The target was the copper chaperone PCu(A)C from Geodermatophilaceae, or possibly one domain of it.

Target sequence: MTRSLLALPLAALVLTGCAGSGDLGQTAAEEAPGGETSAQVEVSKDVTVLRASIADASDGALDAGDDAVLRLDVQNAGPDDDTLQTVSGTGFGAVDAGPWTVPAEGVLHLGLDGTAAVVLPDTERPVAVGDEVEVTFVFDRSGEVTVTVPVTG

Starting minibinder: SDALERELNRSYWNLYDAYARNFAQHDMQQAQAQQQGQQAQQLSPEQKELKRQLFKKMKIINEALFDIRQEKKAKKAQQ

Modelled complex:
Amino acid sequence: MTRSLLALPLAALVLTGCAGSGDLGQTAAEEAPGGETSAQVEVSKDVTVLRASIADASDGALDAGDDAVLRLDVQNAGPDDDTLQTVSGTGFGAVDAGPWTVPAEGVLHLGLDGTAAVVLPDTERPVAVGDEVEVTFVFDRSGEVTVTVPVTG
Amino acid sequence: SDALERELNRSYWNLYDAYARNFAQHDMQQAQAQQQGQQAQQLSPEQKELKRQLFKKMKIINEALFDIRQEKKAKKAQQ
């Protein structure tokens, strides 16, 4: 009778609750509506595409024939370098950029101020803020992934 | 399993935000310096250790998320 089953599995609660004490990481990233799940895609156990977005929609839209600027990070948590060989956007022309080295235990940053631009040229159809673009990334070691990338303006 | 996936995803983003706040500028300076044939400033030993610890934690979470998502695909294929 005296043995209470006080099994509290709350010890598995990681540091997610500490978000109120020091979570101010907004300086280098744009807010994306509902974009966290679509902006983090594991290509492999080691390589992850992060924060992919299209933000160069001047005046809030891209007309047919316009170019879009793709922003993303690629985290490589593995011990070996990888290479991002090609990037292609559905409904866009050929991307004339890359390949890029994704450093072992590092992050490749693309399309931000001070980094190389990744341009998806000559959109076939108008694209507006709030739309999504399918972008395919091909890595030498990690394989191919298609990501649904938001247009954020 | 969906709740666990959401909590792991949130934890990953908290860690990546901490990484980016501390190291994104250095990463970009390093890439720019390499493009110009220069060397970026080195991180301090304390910064190198923090970077290593953040990567280690993010890697563990990424592996768990990858496994969860692969299990979901395998179960869907069996149904």

All structures here, and all calls on whether binding rose, fell or held, were computed rather than measured.

## Trial 1: positions 16 and 69

The first mutations were Y to F at position 16 and R to M at position 69. In the binder's first helix, Y16 lay against target L50, R51 and D73 and hydrogen bonded to D73. In its second, R69 formed a salt bridge with target E42.

Per the model, binding moved downward, so the starting design stayed. The variant could not be placed reliably on the target. Losing the hydroxyl, the positive charge or both may have been responsible.

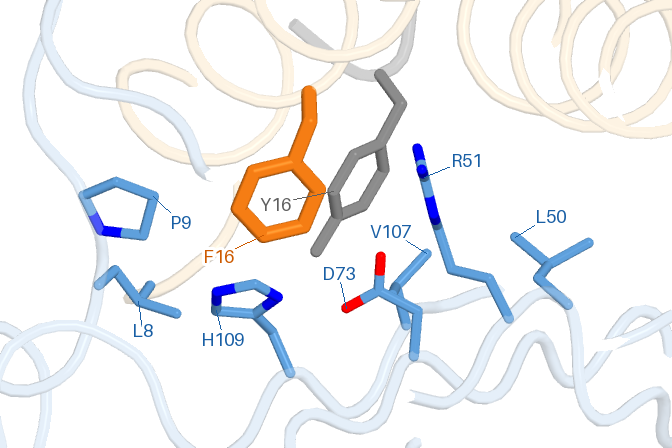
Y to F at position 16 near target L50, R51 and D73, with the old side chain gray, the new one orange and target residues blue. The close-ups each come from a single predicted structure, whose polar contacts are dashed; some don't hold up in repeat predictions, and the text doesn't count them.

## Trial 2: positions 17 and 18

Next came D to R at position 17 and A to V at position 18. D17 only grazed target R51, and A18 had no lasting contact.

It would seem that the pair left predicted affinity higher, and both were carried forward. R17 just brushed target Q26 and V18 still had no partner, so their contacts explain little. The binder did shift, and its N9 gained a hydrogen bond to target Q40.

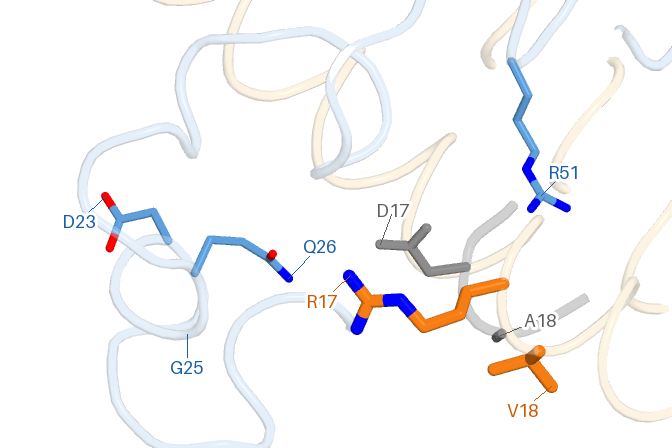
D to R at position 17 and A to V at position 18, with target Q26 and R51.

## Trial 3: positions 20 and 51

This trial made A to L at position 20 and K to H at position 51. A20 had no regular partner, and binder K51 skimmed target E105.

Computationally, the variant bound far more favorably than the best design so far and replaced it. L20 packed against target R51, while H51 remained marginal. Binder M28 traded target H109 for G114, and binder F55 left target V107. Leucine covering the arginine's hydrocarbon stem is a plausible reason, though it was never tested alone.

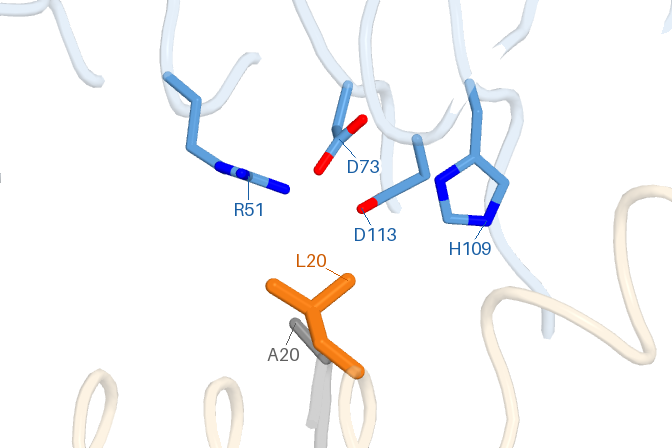
A to L at position 20, with target R51, D73 and H109.

## Trial 4: positions 12 and 66

The mutations were Y to D at position 12 and F to L at position 66. Y12 rested on target L50 and Q75, hydrogen bonding to the latter. F66 covered target E42 through K45.

Modelled binding dropped sharply, and neither was kept. The binder adopted a different pose, with D12 forming a salt bridge to target R51 and L66 touching target Q40. The two rings had probably helped fix its orientation.

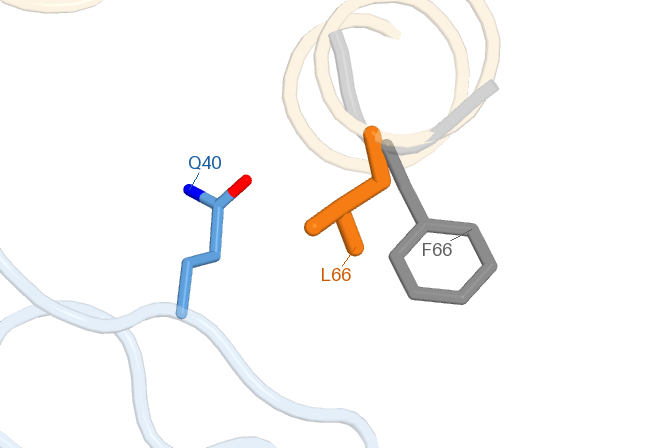
F to L at position 66 by target Q40, with the old binder laid onto the new pose.

## Trial 5: positions 10 and 66

Here R went to H at position 10, and F to S at position 66. R10 hardly reached target E31, whereas F66 spanned target E42 through K45.

Predicted affinity appeared to end up much lower, and the pair was dropped. H10 met target L24, and S66 hydrogen bonded to target E42. Binder N9 also lost its bond to target Q40. A small polar side chain at 66 probably could not replace the ring's broad packing.

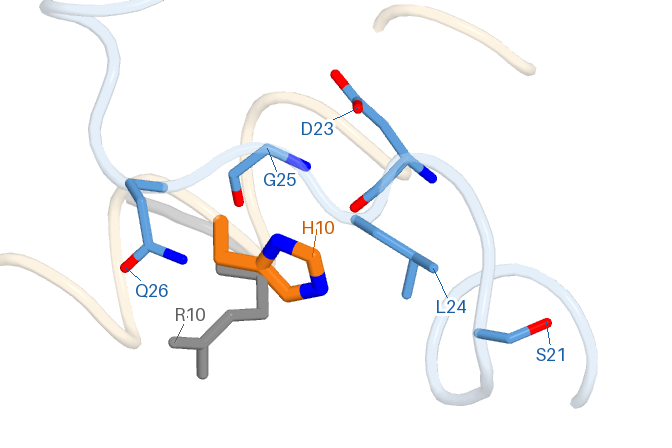
R to H at position 10 near target L24 and Q26, with the old binder laid onto the new pose.

## Trial 6: positions 17, 27 and 55

This variant combined R to E at position 17, D to R at position 27 and F to L at position 55. R17 grazed target A32, D27 hydrogen bonded to target H109, and F55 lay across target Q75, A77, E105 and G106.

In the calculation it bound far less favorably than the best design so far. E17 had no steady partner, while R27 kept H109 and added a salt bridge to target D113. L55 retained only E105, so lost packing may have outweighed the new charge pair.

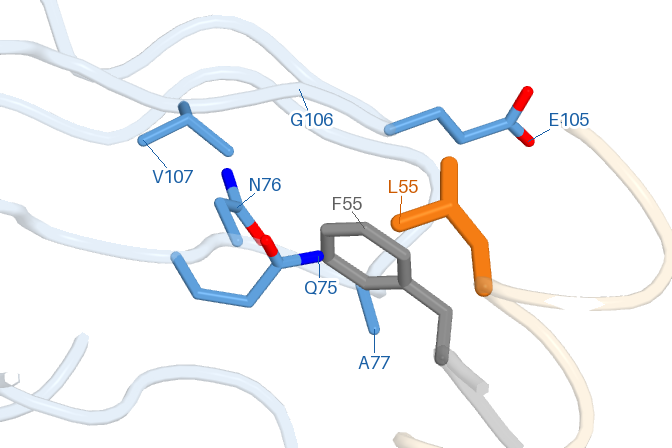
F to L at position 55, with target Q75, A77, E105 and G106.

## Trial 7: positions 13, 55 and 67

F to L at position 55 returned, with W to M at position 13 and D to N at position 67. F55 covered its patch from target Q75 to G106. W13 packed on target P33 and R51 and hydrogen bonded to Q40, and D67 paired with target K45.

Per the model, binding fell steeply. M13 touched only Q40, L55 only E105, and neutral N67 scarcely reached K45. Any of these losses could have contributed.

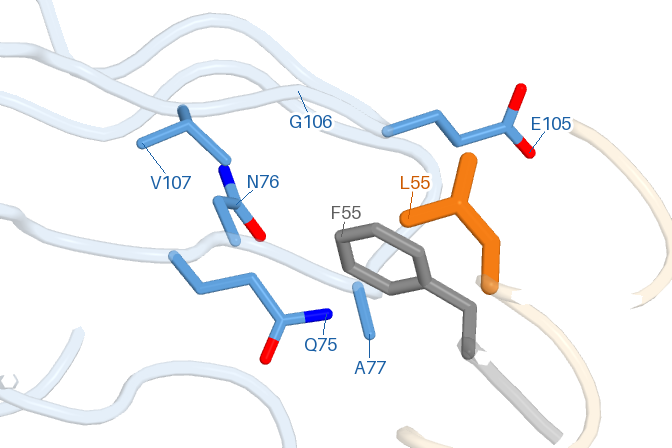
F to L at position 55, facing target Q75, A77 and E105 through V107.

## Trial 8: positions 51 and 63

The changes were H to Y at position 51 and E to D at position 63. H51 brushed target E105. E63 rested on target K45, close to the like charge of target D46.

These seemed to leave predicted affinity much lower. Y51 hydrogen bonded to the E105 backbone and D63 kept K45, so the local contacts don't explain it. The accompanying shift may have mattered, since binder Y19 took over target H109 from binder D27.

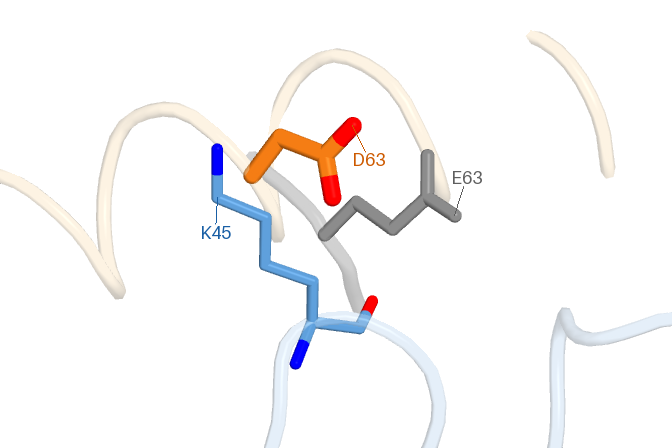
E to D at position 63, beside target K45.

## Trial 9: positions 9 and 13

This trial made N to F at position 9 and W to Y at position 13. Both original residues hydrogen bonded to target Q40, and W13 also contacted target P33 and R51.

Computationally, the variant bound unfavorably compared with the best design so far. F9 packed against Q40, and Y13 only skimmed target E36. Losing both hydrogen bonds and the indole's packing was a likely cost.

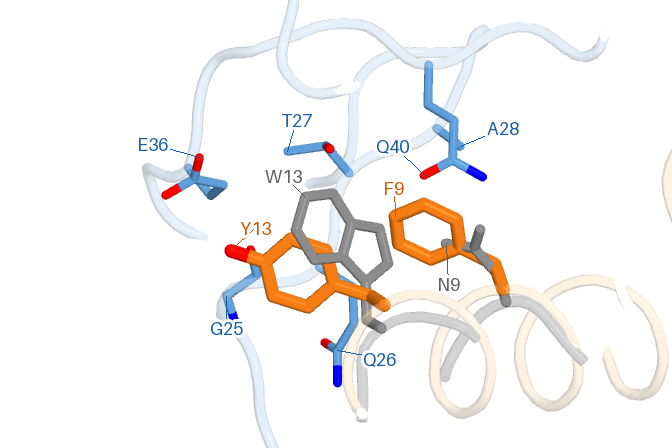
N to F at position 9 and W to Y at position 13 near target E36 and Q40, with the old binder laid onto the new pose.

## Trial 10: positions 13 and 28

W to Y at position 13 was next paired with M to T at position 28. W13 reached target P33, Q40 and R51, and M28 lay along the target's D113 to T115 loop.

Modelled binding moved down. Y13 kept only R51, and T28 only T115. Both smaller residues presumably covered too little surface, and tyrosine again did not reproduce the bond to Q40.

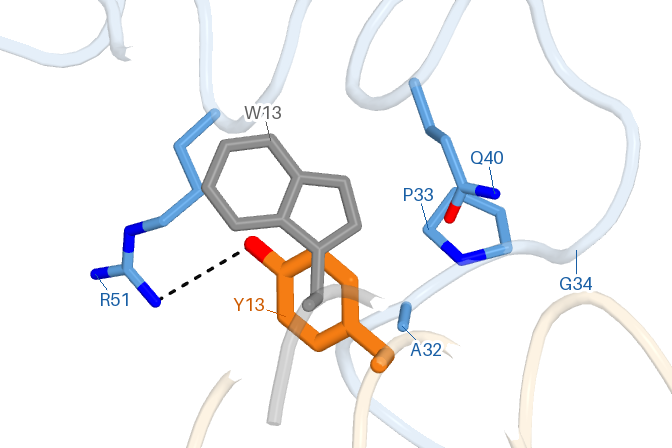
W to Y at position 13, with target P33, Q40 and R51.

## Trial 11: positions 16 and 20

The mutations were Y to H at position 16 and L to F at position 20. Y16 sat on target L50 and D73, hydrogen bonding to D73, and L20 leaned on target R51.

It would seem that predicted affinity was left far lower. H16 preserved those contacts, including the bond, but F20 left R51 for target L112. The bulkier residue may have displaced the helix. In any case, keeping the D73 bond was not enough.

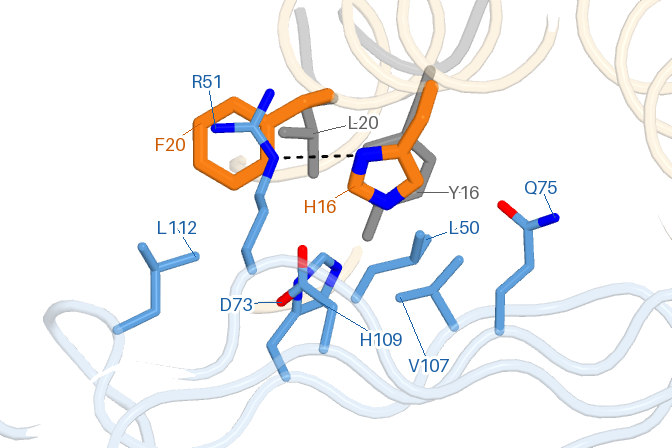
Y to H at position 16 and L to F at position 20, with target L50, R51, D73 and L112.

## Trial 12: positions 14, 16 and 59

This one combined N to A at position 14, Y to F at position 16 and K to E at position 59. N14 had no steady contact, and Y16 hydrogen bonded to target D73. K59 formed a salt bridge with target D46 and touched target A77.

The computed binding compared very unfavorably with the best design so far. A14 stayed unengaged. F16 packed on target L50, R51, D73 and V107 without the hydrogen bond, and E59 put negative charge beside D46. Repulsion and the missing hydroxyl were both plausible costs.

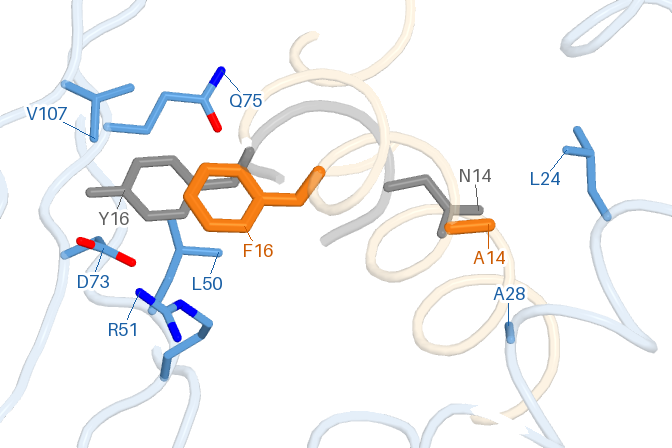
Y to F at position 16 and N to A at position 14, with target L50, R51, D73 and V107.

## Trial 13: positions 10 and 16

Here R became S at position 10, and Y became R at position 16. R10 grazed target E31, while Y16 engaged target L50 and D73.

Per the model, binding declined sharply. S10 had no stable partner. R16 lay against target L50 and R51 and, despite its charge, did not pair with D73. A flexible arginine probably fitted this spot less well than tyrosine.

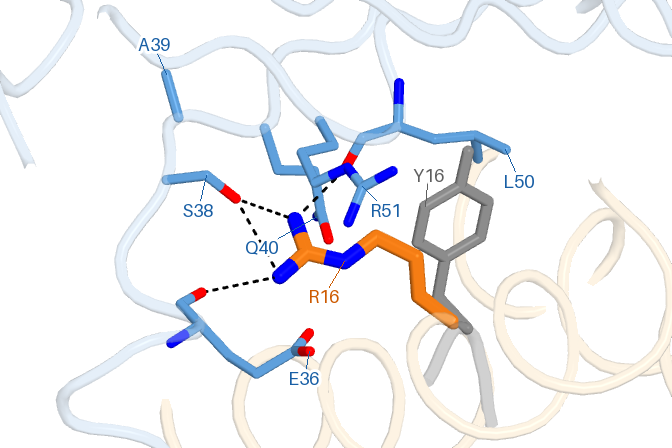
Y to R at position 16 near target L50 and R51, with the old binder laid onto the new pose.

## Trial 14: positions 59 and 65

The changes were K to H at position 59 and L to D at position 65. K59 contacted target D46 and A77, and L65 rested on target E42.

Predicted affinity looked much lower, and no dependable pose emerged. Histidine is shorter and mostly uncharged, so it may have lost the D46 salt bridge, while aspartate could have repelled E42.

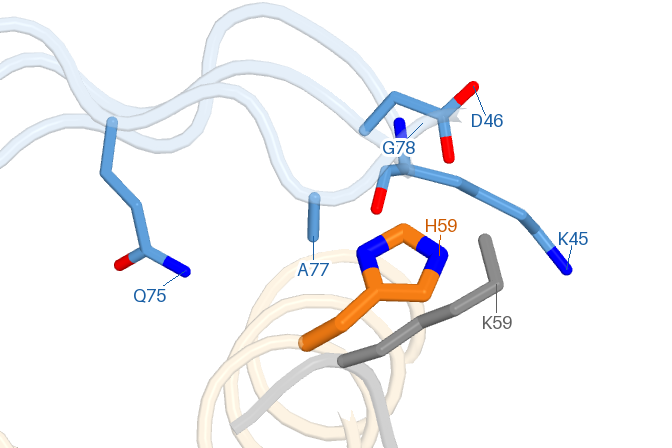
K to H at position 59 near target D46 and A77, with the variant laid onto the earlier design's pose.

## Trial 15: positions 12, 24 and 28

This trial made Y to F at position 12, A to Q at position 24 and M to I at position 28. Y12 packed on target L50 and Q75 and hydrogen bonded to Q75. A24 touched target D113, and M28 ran along D113 to T115.

Computationally, the variant bound favorably compared with the best design so far, and all three were kept. F12 held its packing without the hydroxyl. Q24 hydrogen bonded to target R51 and touched target H109, and I28 covered H109, G114 and T115. Binder Q32 also bonded to the G114 backbone. These gains may have outweighed reduced packing at binder positions 65 and 66.

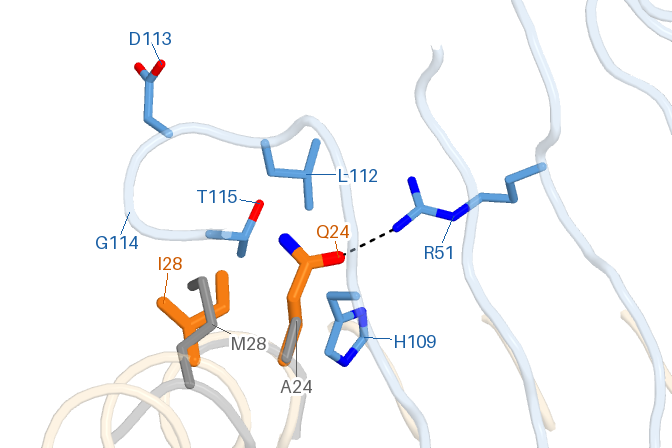
A to Q at position 24 and M to I at position 28, with target R51, H109, G114 and T115.

## Trial 16: positions 16, 55 and 59

The mutations were Y to Q at position 16, F to L at position 55 and K to R at position 59. Y16 engaged target L50 and D73, and F55 covered target Q75, A77, E105 and G106. K59 paired with target D46 and hydrogen bonded to the A77 backbone.

Modelled binding fell a long way, and none was kept. Q16 lost D73, and L55 lost A77 and G106. R59 kept the salt bridge but not the backbone bond. These small losses probably added up.

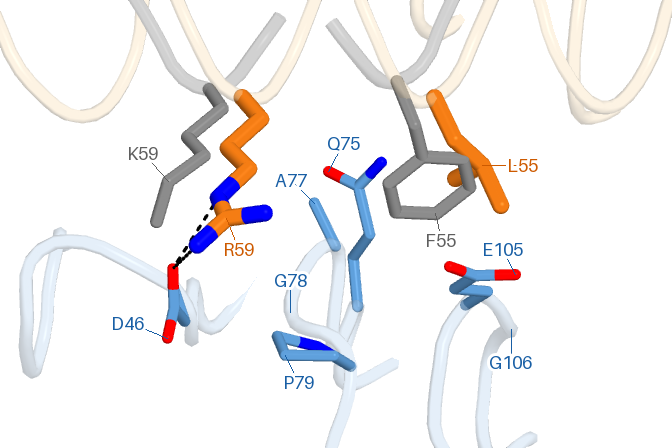
F to L at position 55 and K to R at position 59, with target D46, Q75, A77 and E105.

## The best design and what the target wants

The best design came from trial 15 and also carried the mutations of trials 2 and 3. It was predicted to bind far better than the start, with a confidently modelled interface.

Final sequence: SDALERELNRSFWNLYRVYLRNFQQHDIQQAQAQQQGQQAQQLSPEQKELHRQLFKKMKIINEALFDIRQEKKAKKAQQ

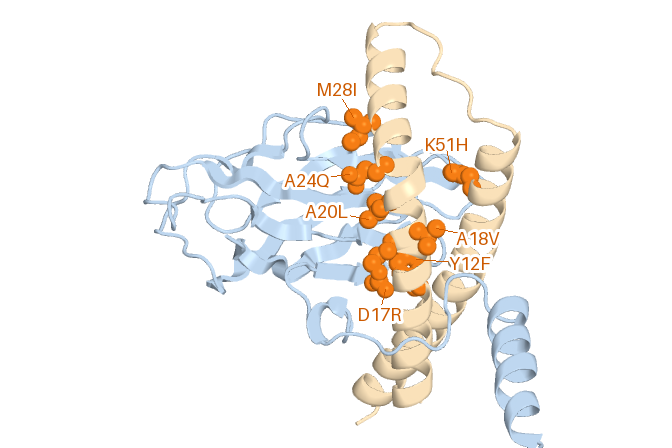
The whole final complex, with the target pale blue, the binder pale orange and side chains that differ from the start as orange spheres.

Every mutation was tested in company, so individual preferences are inferences. On the binder's first helix, the predictions favor aromatic residues around target L50. That means F or Y at 12, W at 13 to reach target Q40 and R51, and Y at 16 to bond with target D73, with N9 adding a second bond to Q40. Further along, they favor L20 and Q24 against target R51, D27 bonding to target H109, and I28 against the target's G114 and T115 loop.

On the second helix, they favor the broad rings of F55, over target Q75, A77, E105 and G106, and F66, over target S44 and K45. They also favor keeping binder K59, D67 and R69 opposite target D46, K45 and E42, respectively.

The predictions argue against shrinking the rings at 13, 55 and 66, replacing Y16, or putting acids at 12, 59 or 65. Trading broad packing for one new hydrogen bond or salt bridge repeatedly went with weaker predicted binding.